User: A tyrosine on a target helix sits at one edge of this site, on a DUF4325 domain-containing protein from Enterococcus.

Target: MEERLYISELIKSDLAVSSEKASIVFNKLQKNLKLNVSTIIDFSGIKSLTTAFLNVAIGELYRYEKKDTLNKYISIDVSTLSKLQIDKVKMVMDNSRTKYNSELKKKIDEVTLHGETD

Starting minibinder: SNLNGNPTGAQRIRINILRRQIAMYSWDLKLNKIDLKELEEQGAPQKEIKRTKARVELIEEVIEMLKKKLEEELQ

In silico complex, binder last:
């Protein structure tokens, strides 16, 4: 079973930039994985996409799921991304797959999730 | 290093890891700086701009620390 997930509709915004909205995406992807639903992530209508958003929405899945499972069940429609946004996705995926940066990554992730508020 | 100033096998491994970490965090830094510029151009909420500035500063500090460790290994 397969679902095309429109990020802008799910987060109700054209700015994919906050950890709070990225958590909505993470939770949806994790639910679909548990239900054996394959997901095609569609970024149509997104004006801004940050590495912080991608780390929380997608990168965090690598803490709970094996690479092969994620590759089987999650795909990104790259035709909905700019070249620069593809570079951001690639960096996030590469960093999430490596083990040798775990302590420093933890510190950076804490700022991403719990950084300064107004 | 050994008594002749040459790196040991363990030291070479540590140097290689440090160089890879510096390269990876430099890529992360570059993309986060681009994120910051885009957030400012789009008029994103100030909260997100502040969080991104804090991430950039932390990544810069991490890179500086790793470069100091690398310099120590190369002495």
């Amino acid at each position: 079973m397969e679902e095309r997930l429109y990020i802008s509709e799910l987060i109700k915004s054209d700015l994919a930039v906050s950890s709070e909205k990225a958590s909505i995406v993470f939770n949806k992807l994790q639910k679909n994985l548990k239900l054996n639903v394959s997901t095609i992530i569609d970024f149509s209508g997104i004006k801004s996409l940050t590495t912080a958003f991608l780390n929380v929405a997608i990168g965090e899945l690598y803490r709970y799921e094996k690479k092969d499972t994620l590759n089987k069940y999650i795909s990104i429609d790259v035709s909905t991304l700019s070249k620069l946004q593809i570079d951001k996705v690639k960096m996030v995926m590469d960093n999430s797959r490596t083990k040798y940066n775990s302590e420093l990554k933890k510190k950076i992730d804490e700022v991403t999730l719990h950084g300064e508020t107004d | 290093s050994n008594l002749n100033g040459n790196p040991t096998g363990a030291q070479r491994i540590r140097i290689n890891i440090l160089r890879r970490q510096i390269a990876m965090y430099s890529w992360d830094l570059k993309l986060n700086k681009i994120d910051l510029k885009e957030l400012e151009e789009q008029g994103a909420p100030q909260k997100e701009i502040k969080r991104t500035k804090a991430r950039v500063e932390l990544i810069e500090e991490v890179i500086e620390m790793l470069k100091k460790k690398l310099e120590e290994e190369l002495q």

How do they meet?

Model: That tyrosine is Tyr100. The binder's first helix runs from it past the target's Met91 and Lys88 to Thr50, while the second passes Glu20, Ile108 and Leu104. All structures, and every gain or loss in binding, are computed predictions that no measurement has checked.

Each round changes the template, the best binder so far. Three-letter names refer to target residues unless marked as the binder's.

User: What happens on changing arginine 55 to lysine?

Model: This second-helix arginine rests against Ile108 and Thr112, hydrogen-bonding to the latter. The predicted loss is large. Lysine only grazes the target's Asn55, suggesting that positive charge cannot replace arginine's reach and broad tip.

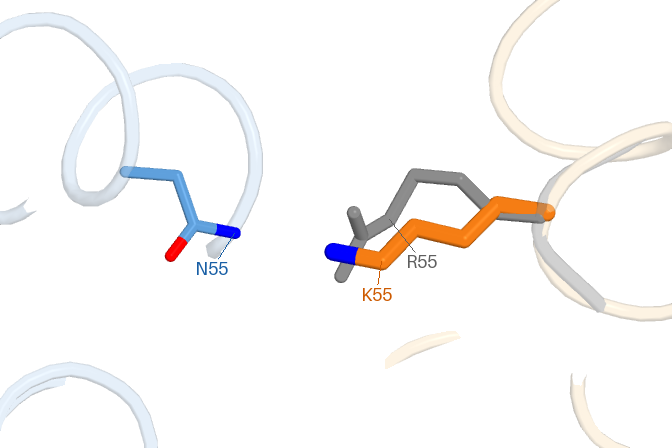
Arginine 55 to lysine near the target's Asn55, with the old binder overlaid on the new pose (old side chain gray, new orange, target blue). Each close-up shows one of several predicted models, with close polar atoms joined by dashes; some don't hold up in repeat predictions, and the text doesn't count them.

User: And methionine 24 to tyrosine, on the first helix?

Model: Methionine lies against Asn95 and Asn101. Replacing it brings a predicted loss. Tyrosine gives up both and just brushes Met91, perhaps because a rigid ring cannot settle where a flexible chain does.

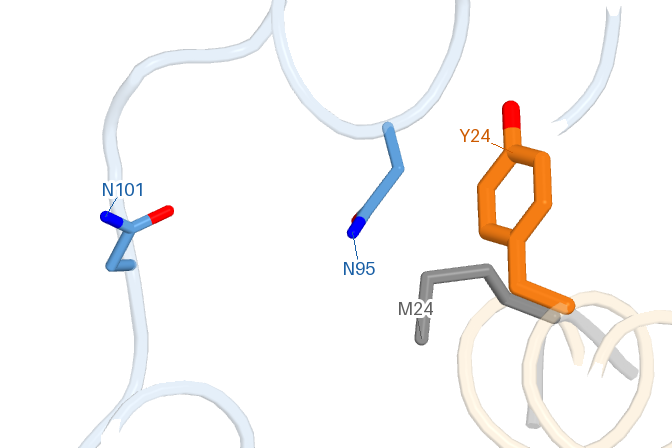
Methionine 24 to tyrosine, beside Asn95 and Asn101.

User: What about arginine 51 to glutamine?

Model: From the second helix, arginine hydrogen-bonds to Ser19, forms a salt bridge with Glu20 and touches Gly115. Predicted binding is essentially unchanged, and the template stays. Glutamine holds no lasting contact, so those interactions appear dispensable.

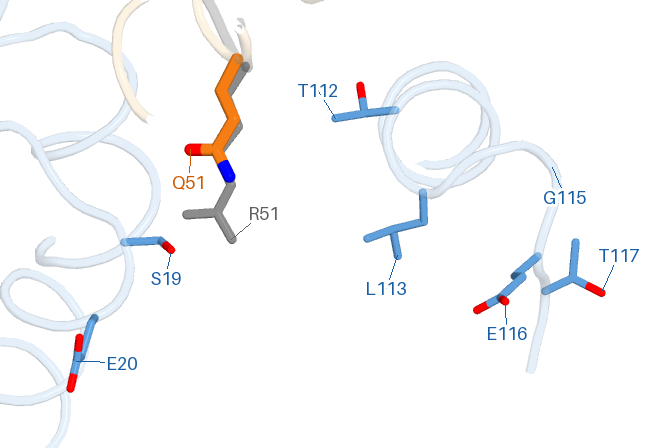
Arginine 51 to glutamine, with Ser19, Glu20 and Gly115.

User: Suppose a round combines asparagine 32 to threonine with leucine 58 to valine?

Model: Asparagine, on the first helix, hydrogen-bonds to Thr51; leucine, on the second, touches Lys107, Ile108 and Val111. The pair gives a predicted gain and enters the template. Threonine keeps the bond, and valine lets go of only Lys107. Elsewhere, binder Tyr25 bonds to the Asn101 backbone and binder Val62 reaches Ile108. Smaller side chains may let the helices settle closer, though neither change can be credited alone.

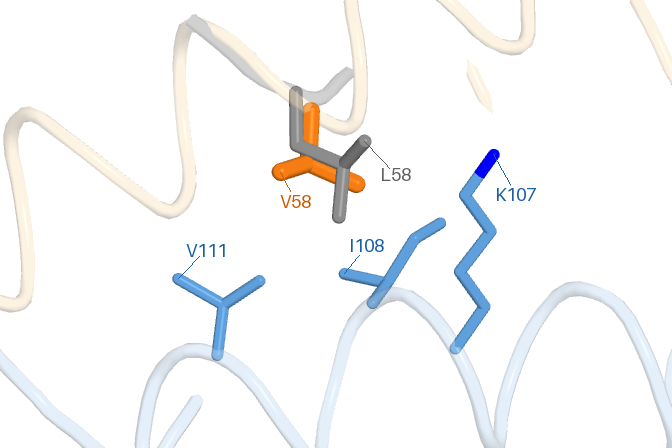
Leucine 58 to valine, facing Lys107, Ile108 and Val111.

User: How does aspartate 35 to leucine fare?

Model: This first-helix aspartate touches Thr50, hydrogen-bonds to both backbone and side chain of Thr51, and pairs with Lys88. A large loss is predicted. The variant cannot be placed reliably on the target, probably because leucine supplies neither the hydrogen bonds nor the charge.

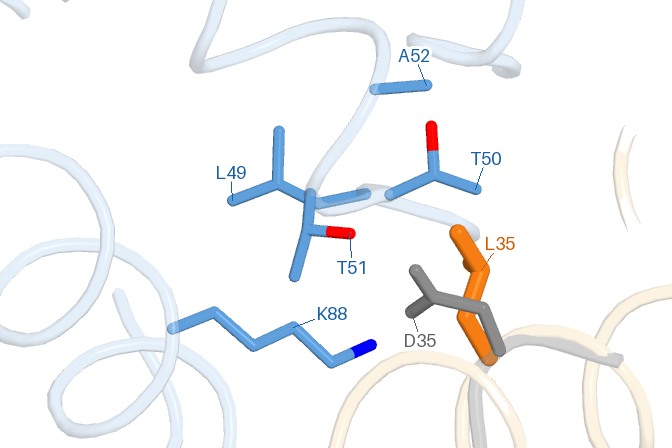
Aspartate 35 to leucine near Thr50, Thr51 and Lys88, with the variant overlaid on the earlier pose.

User: And glutamine 42 to leucine?

Model: Glutamine, late in the first helix, hydrogen-bonds to Ser48. The result is a predicted gain, so leucine is carried forward. It only skims the target's Leu15, Lys47 and Ser48, which hardly explains the gain. The benefit may be indirect, since binder Arg55 picks up contact with Ala52 and Thr112.

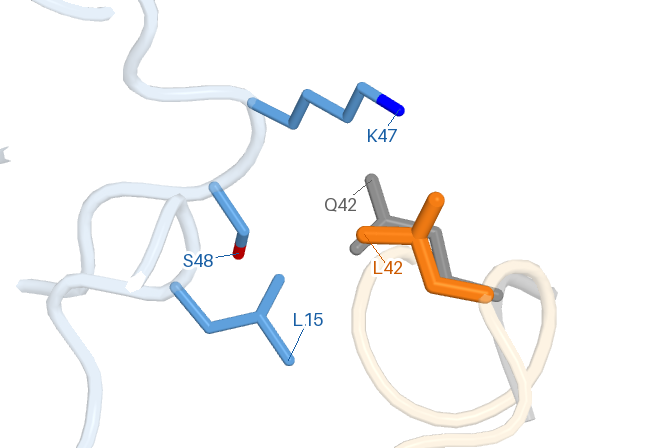
Glutamine 42 to leucine, by the target's Leu15, Lys47 and Ser48.

User: What of threonine 32 to histidine together with isoleucine 34 to valine?

Model: On the first helix, threonine bonds to Thr51 and isoleucine leans on Leu84. This round ends in a large predicted loss. Histidine keeps the bond, but valine scarcely reaches Leu84 or Lys88, and binder Ile17 and Gln21 leave Tyr100. Added bulk at one position, lost bulk at the other, or both could be responsible.

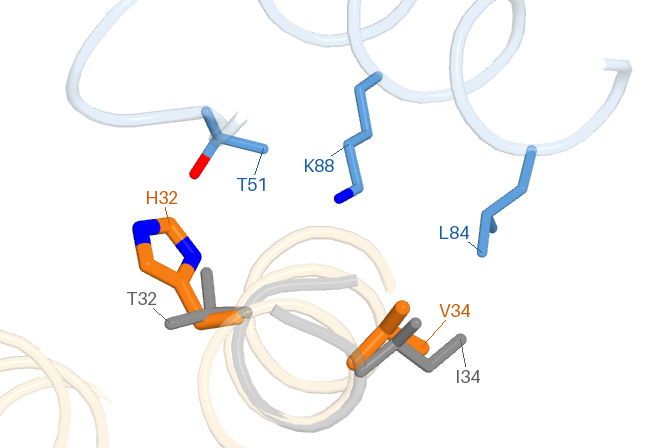
Threonine 32 to histidine and isoleucine 34 to valine, with Thr51, Leu84 and Lys88.

User: What does tyrosine 25 to phenylalanine do?

Model: This first-helix tyrosine sits against Asn101, Leu104 and Ile108 and bonds to the Asn101 backbone. Removing its hydroxyl yields a predicted gain and a new template. Phenylalanine keeps those neighbors without the bond, and binder Met65 meets Leu104. The largely nonpolar patch probably suits a ring with no hydroxyl to pull away from water.

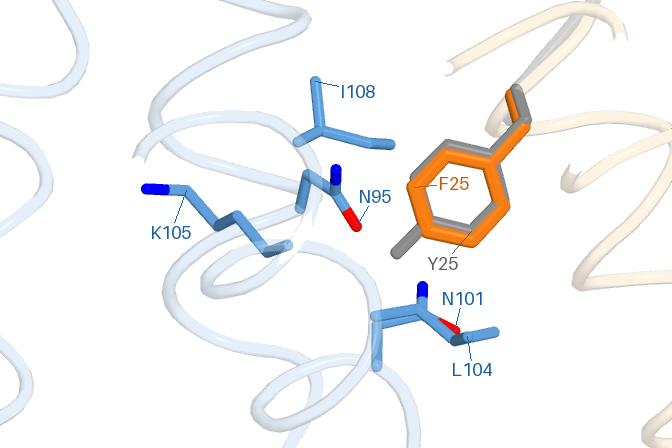
Tyrosine 25 to phenylalanine, against Asn101, Leu104 and Ile108.

User: And leucine 31 to valine?

Model: Leucine reaches from the first helix to Asp87, Lys88 and Met91. Here the prediction is a loss. Valine touches Thr51 and Lys88, and binder Thr32 loses its hydrogen bond. The shorter branch seems unable to cover Met91.

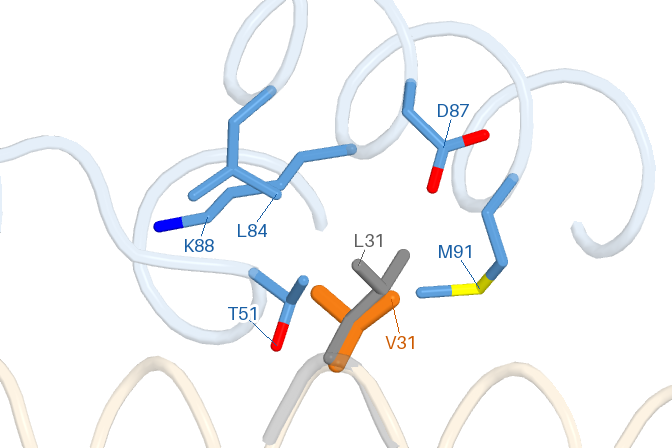
Leucine 31 to valine, among Thr51, Asp87, Lys88 and Met91.

User: How about glutamine 21 to threonine plus arginine 51 to tyrosine?

Model: Glutamine, on the first helix, lies against Tyr100 and hydrogen-bonds to its backbone and to Asn101. Arginine now pairs with Glu20 and touches Thr112, bonding to its backbone. Together the changes produce a large predicted loss. Threonine touches Tyr100 without either bond, and tyrosine moves to Glu116. Since position 51 tolerates glutamine, the missing bonds at 21 are a plausible cause, but the new ring may also contribute.

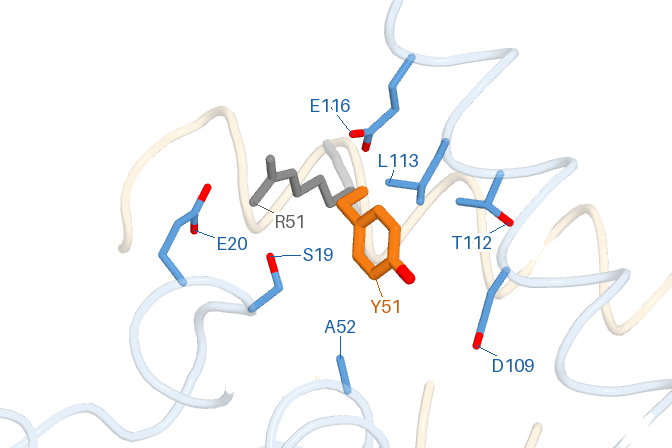
Arginine 51 to tyrosine, with Glu20, Thr112 and Glu116.

User: What follows from arginine 55 to asparagine?

Model: In this template, arginine contacts Ala52, Ile108 and Thr112 and forms a salt bridge with Asp109. Predicted binding suffers a large loss. Asparagine barely reaches Ala52, and the binder shifts, losing contacts with Tyr100. As with lysine, the replacement apparently cannot span these target residues.

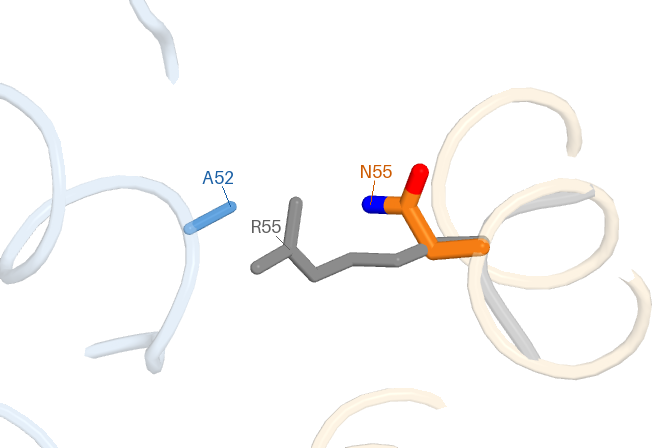
Arginine 55 to asparagine near Ala52, with the old binder overlaid on the new pose.

User: And glutamine 21 to serine with lysine 50 to arginine?

Model: Glutamine holds Tyr100 and Asn101, whereas the second-helix lysine has no stable target partner. The combination comes out as a predicted loss. Serine bonds to Asn101 but misses Tyr100, and arginine finds no partner either. Serine's short reach is the likelier cause, although this round does not isolate it.

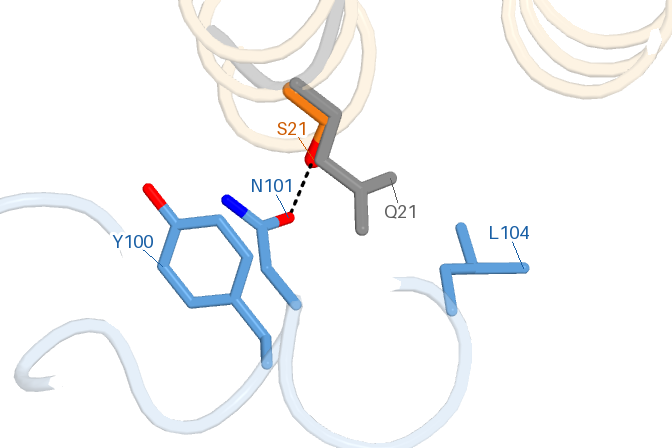
Glutamine 21 to serine, beside Tyr100, Asn101 and Leu104.

User: What about glutamine 21 to histidine alongside tryptophan 27 to tyrosine?

Model: Glutamine again bridges Tyr100 and Asn101. Tryptophan, on the same helix, covers Asp87, Lys90 and Met91 and hydrogen-bonds to Asp87. A large predicted loss follows. Histidine touches both of glutamine's partners without bonding, and tyrosine retains only Met91. Lost hydrogen bonds and reduced coverage may both matter.

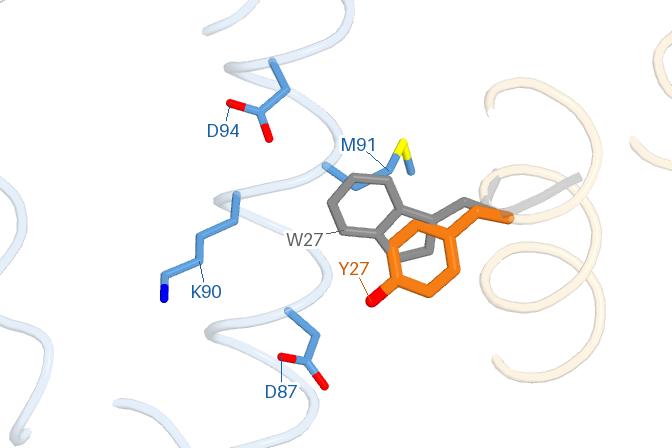
Tryptophan 27 to tyrosine, with Asp87, Lys90, Met91 and Asp94.

User: And tryptophan 27 to arginine by itself?

Model: Tryptophan starts on Asp87, Lys90 and Met91. Predicted binding stays about level, and the template keeps tryptophan. Arginine touches Met91 and forms a salt bridge with Asp94, which may offset the ring's lost contacts.

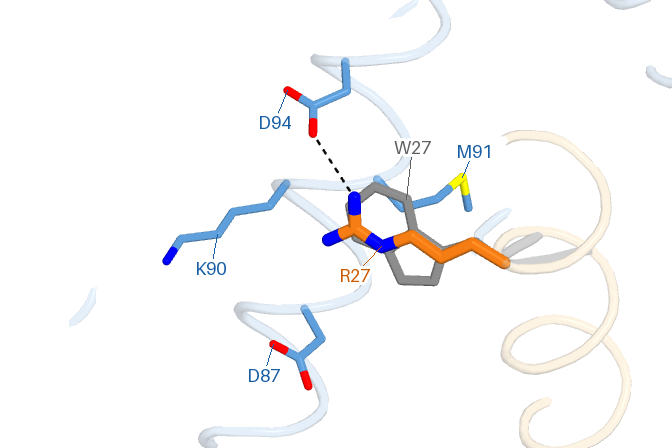
Tryptophan 27 to arginine, with Asp87, Lys90, Met91 and Asp94.

User: How does arginine 51 to glutamate turn out?

Model: Arginine engages Glu20 and Thr112. Reversing its charge causes a large predicted loss. Glutamate makes no persistent contact, and the binder shifts, its Ile17 and Gln21 leaving Tyr100. Neutral glutamine also lacks contacts yet is tolerated, so repulsion from acidic neighbors such as Glu20 is the likely reason.

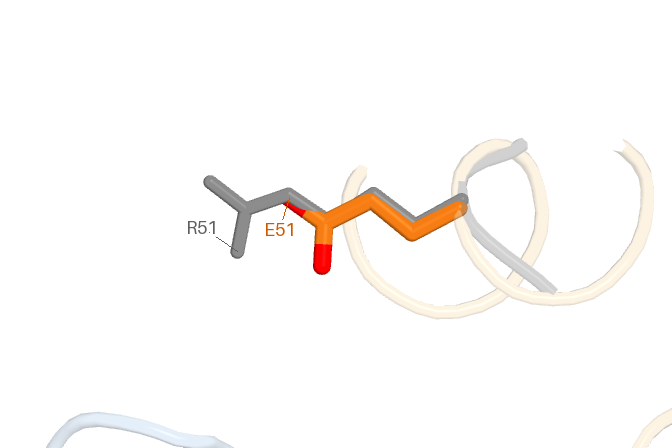
Arginine 51 to glutamate, with the old binder overlaid on the new pose and no target residue near enough to draw.

User: What about phenylalanine 25 to valine?

Model: The ring spans Asn101, Leu104 and Ile108. The predicted loss is a large one. Valine keeps only Leu104, while binder Gln21 and Thr32 lose their bonds to Asn101 and Thr51. This position appears to need size as well as nonpolar character.

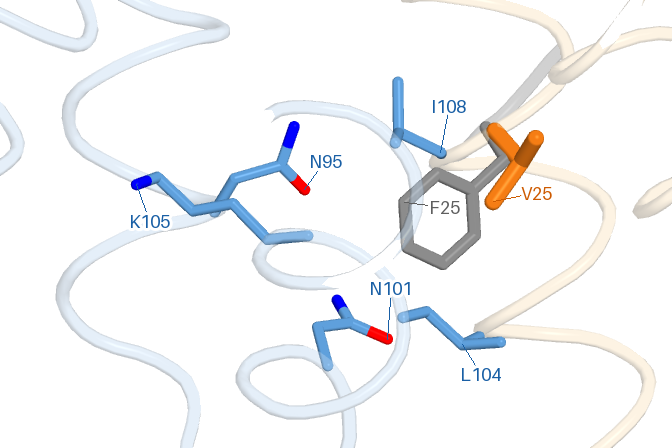
Phenylalanine 25 to valine, facing Asn101, Leu104 and Ile108.

User: Which design ranks highest overall?

Model: The template carrying tyrosine 25 to phenylalanine, asparagine 32 to threonine, glutamine 42 to leucine and leucine 58 to valine. It shows a large predicted gain over the start, with a confidently modelled interface.

Its sequence: SNLNGNPTGAQRIRINILRRQIAMFSWDLKLTKIDLKELEELGAPQKEIKRTKARVEVIEEVIEMLKKKLEEELQ

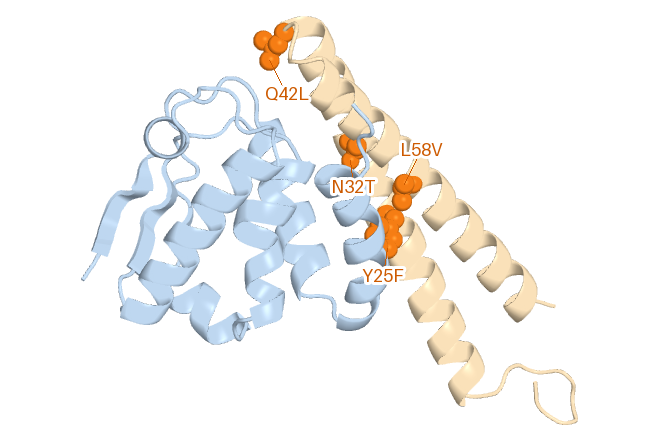
The whole complex, with the target pale blue, the binder pale orange and side chains that differ from the start as orange spheres.

User: So what does this target want from a binder?

Model: The predictions favor aspartate at binder position 35 for Thr51 and Lys88, arginine at 55 stretching across Ala52, Ile108, Asp109 and Thr112, and phenylalanine at 25 over Leu104 and Ile108. They also favor flexible methionine at 24 and leucine at 31 and 42. Glutamine at 21, bonding to Tyr100 and Asn101, is supported only by paired changes, as are threonine at 32, isoleucine at 34 and valine at 58.

There is some predicted latitude, with arginine accepted at 27 and glutamine at 51. The predictions argue against negative charge at 51, a nonpolar replacement at 35, a bulky ring at 24, and shorter side chains at 25, 31 or 55.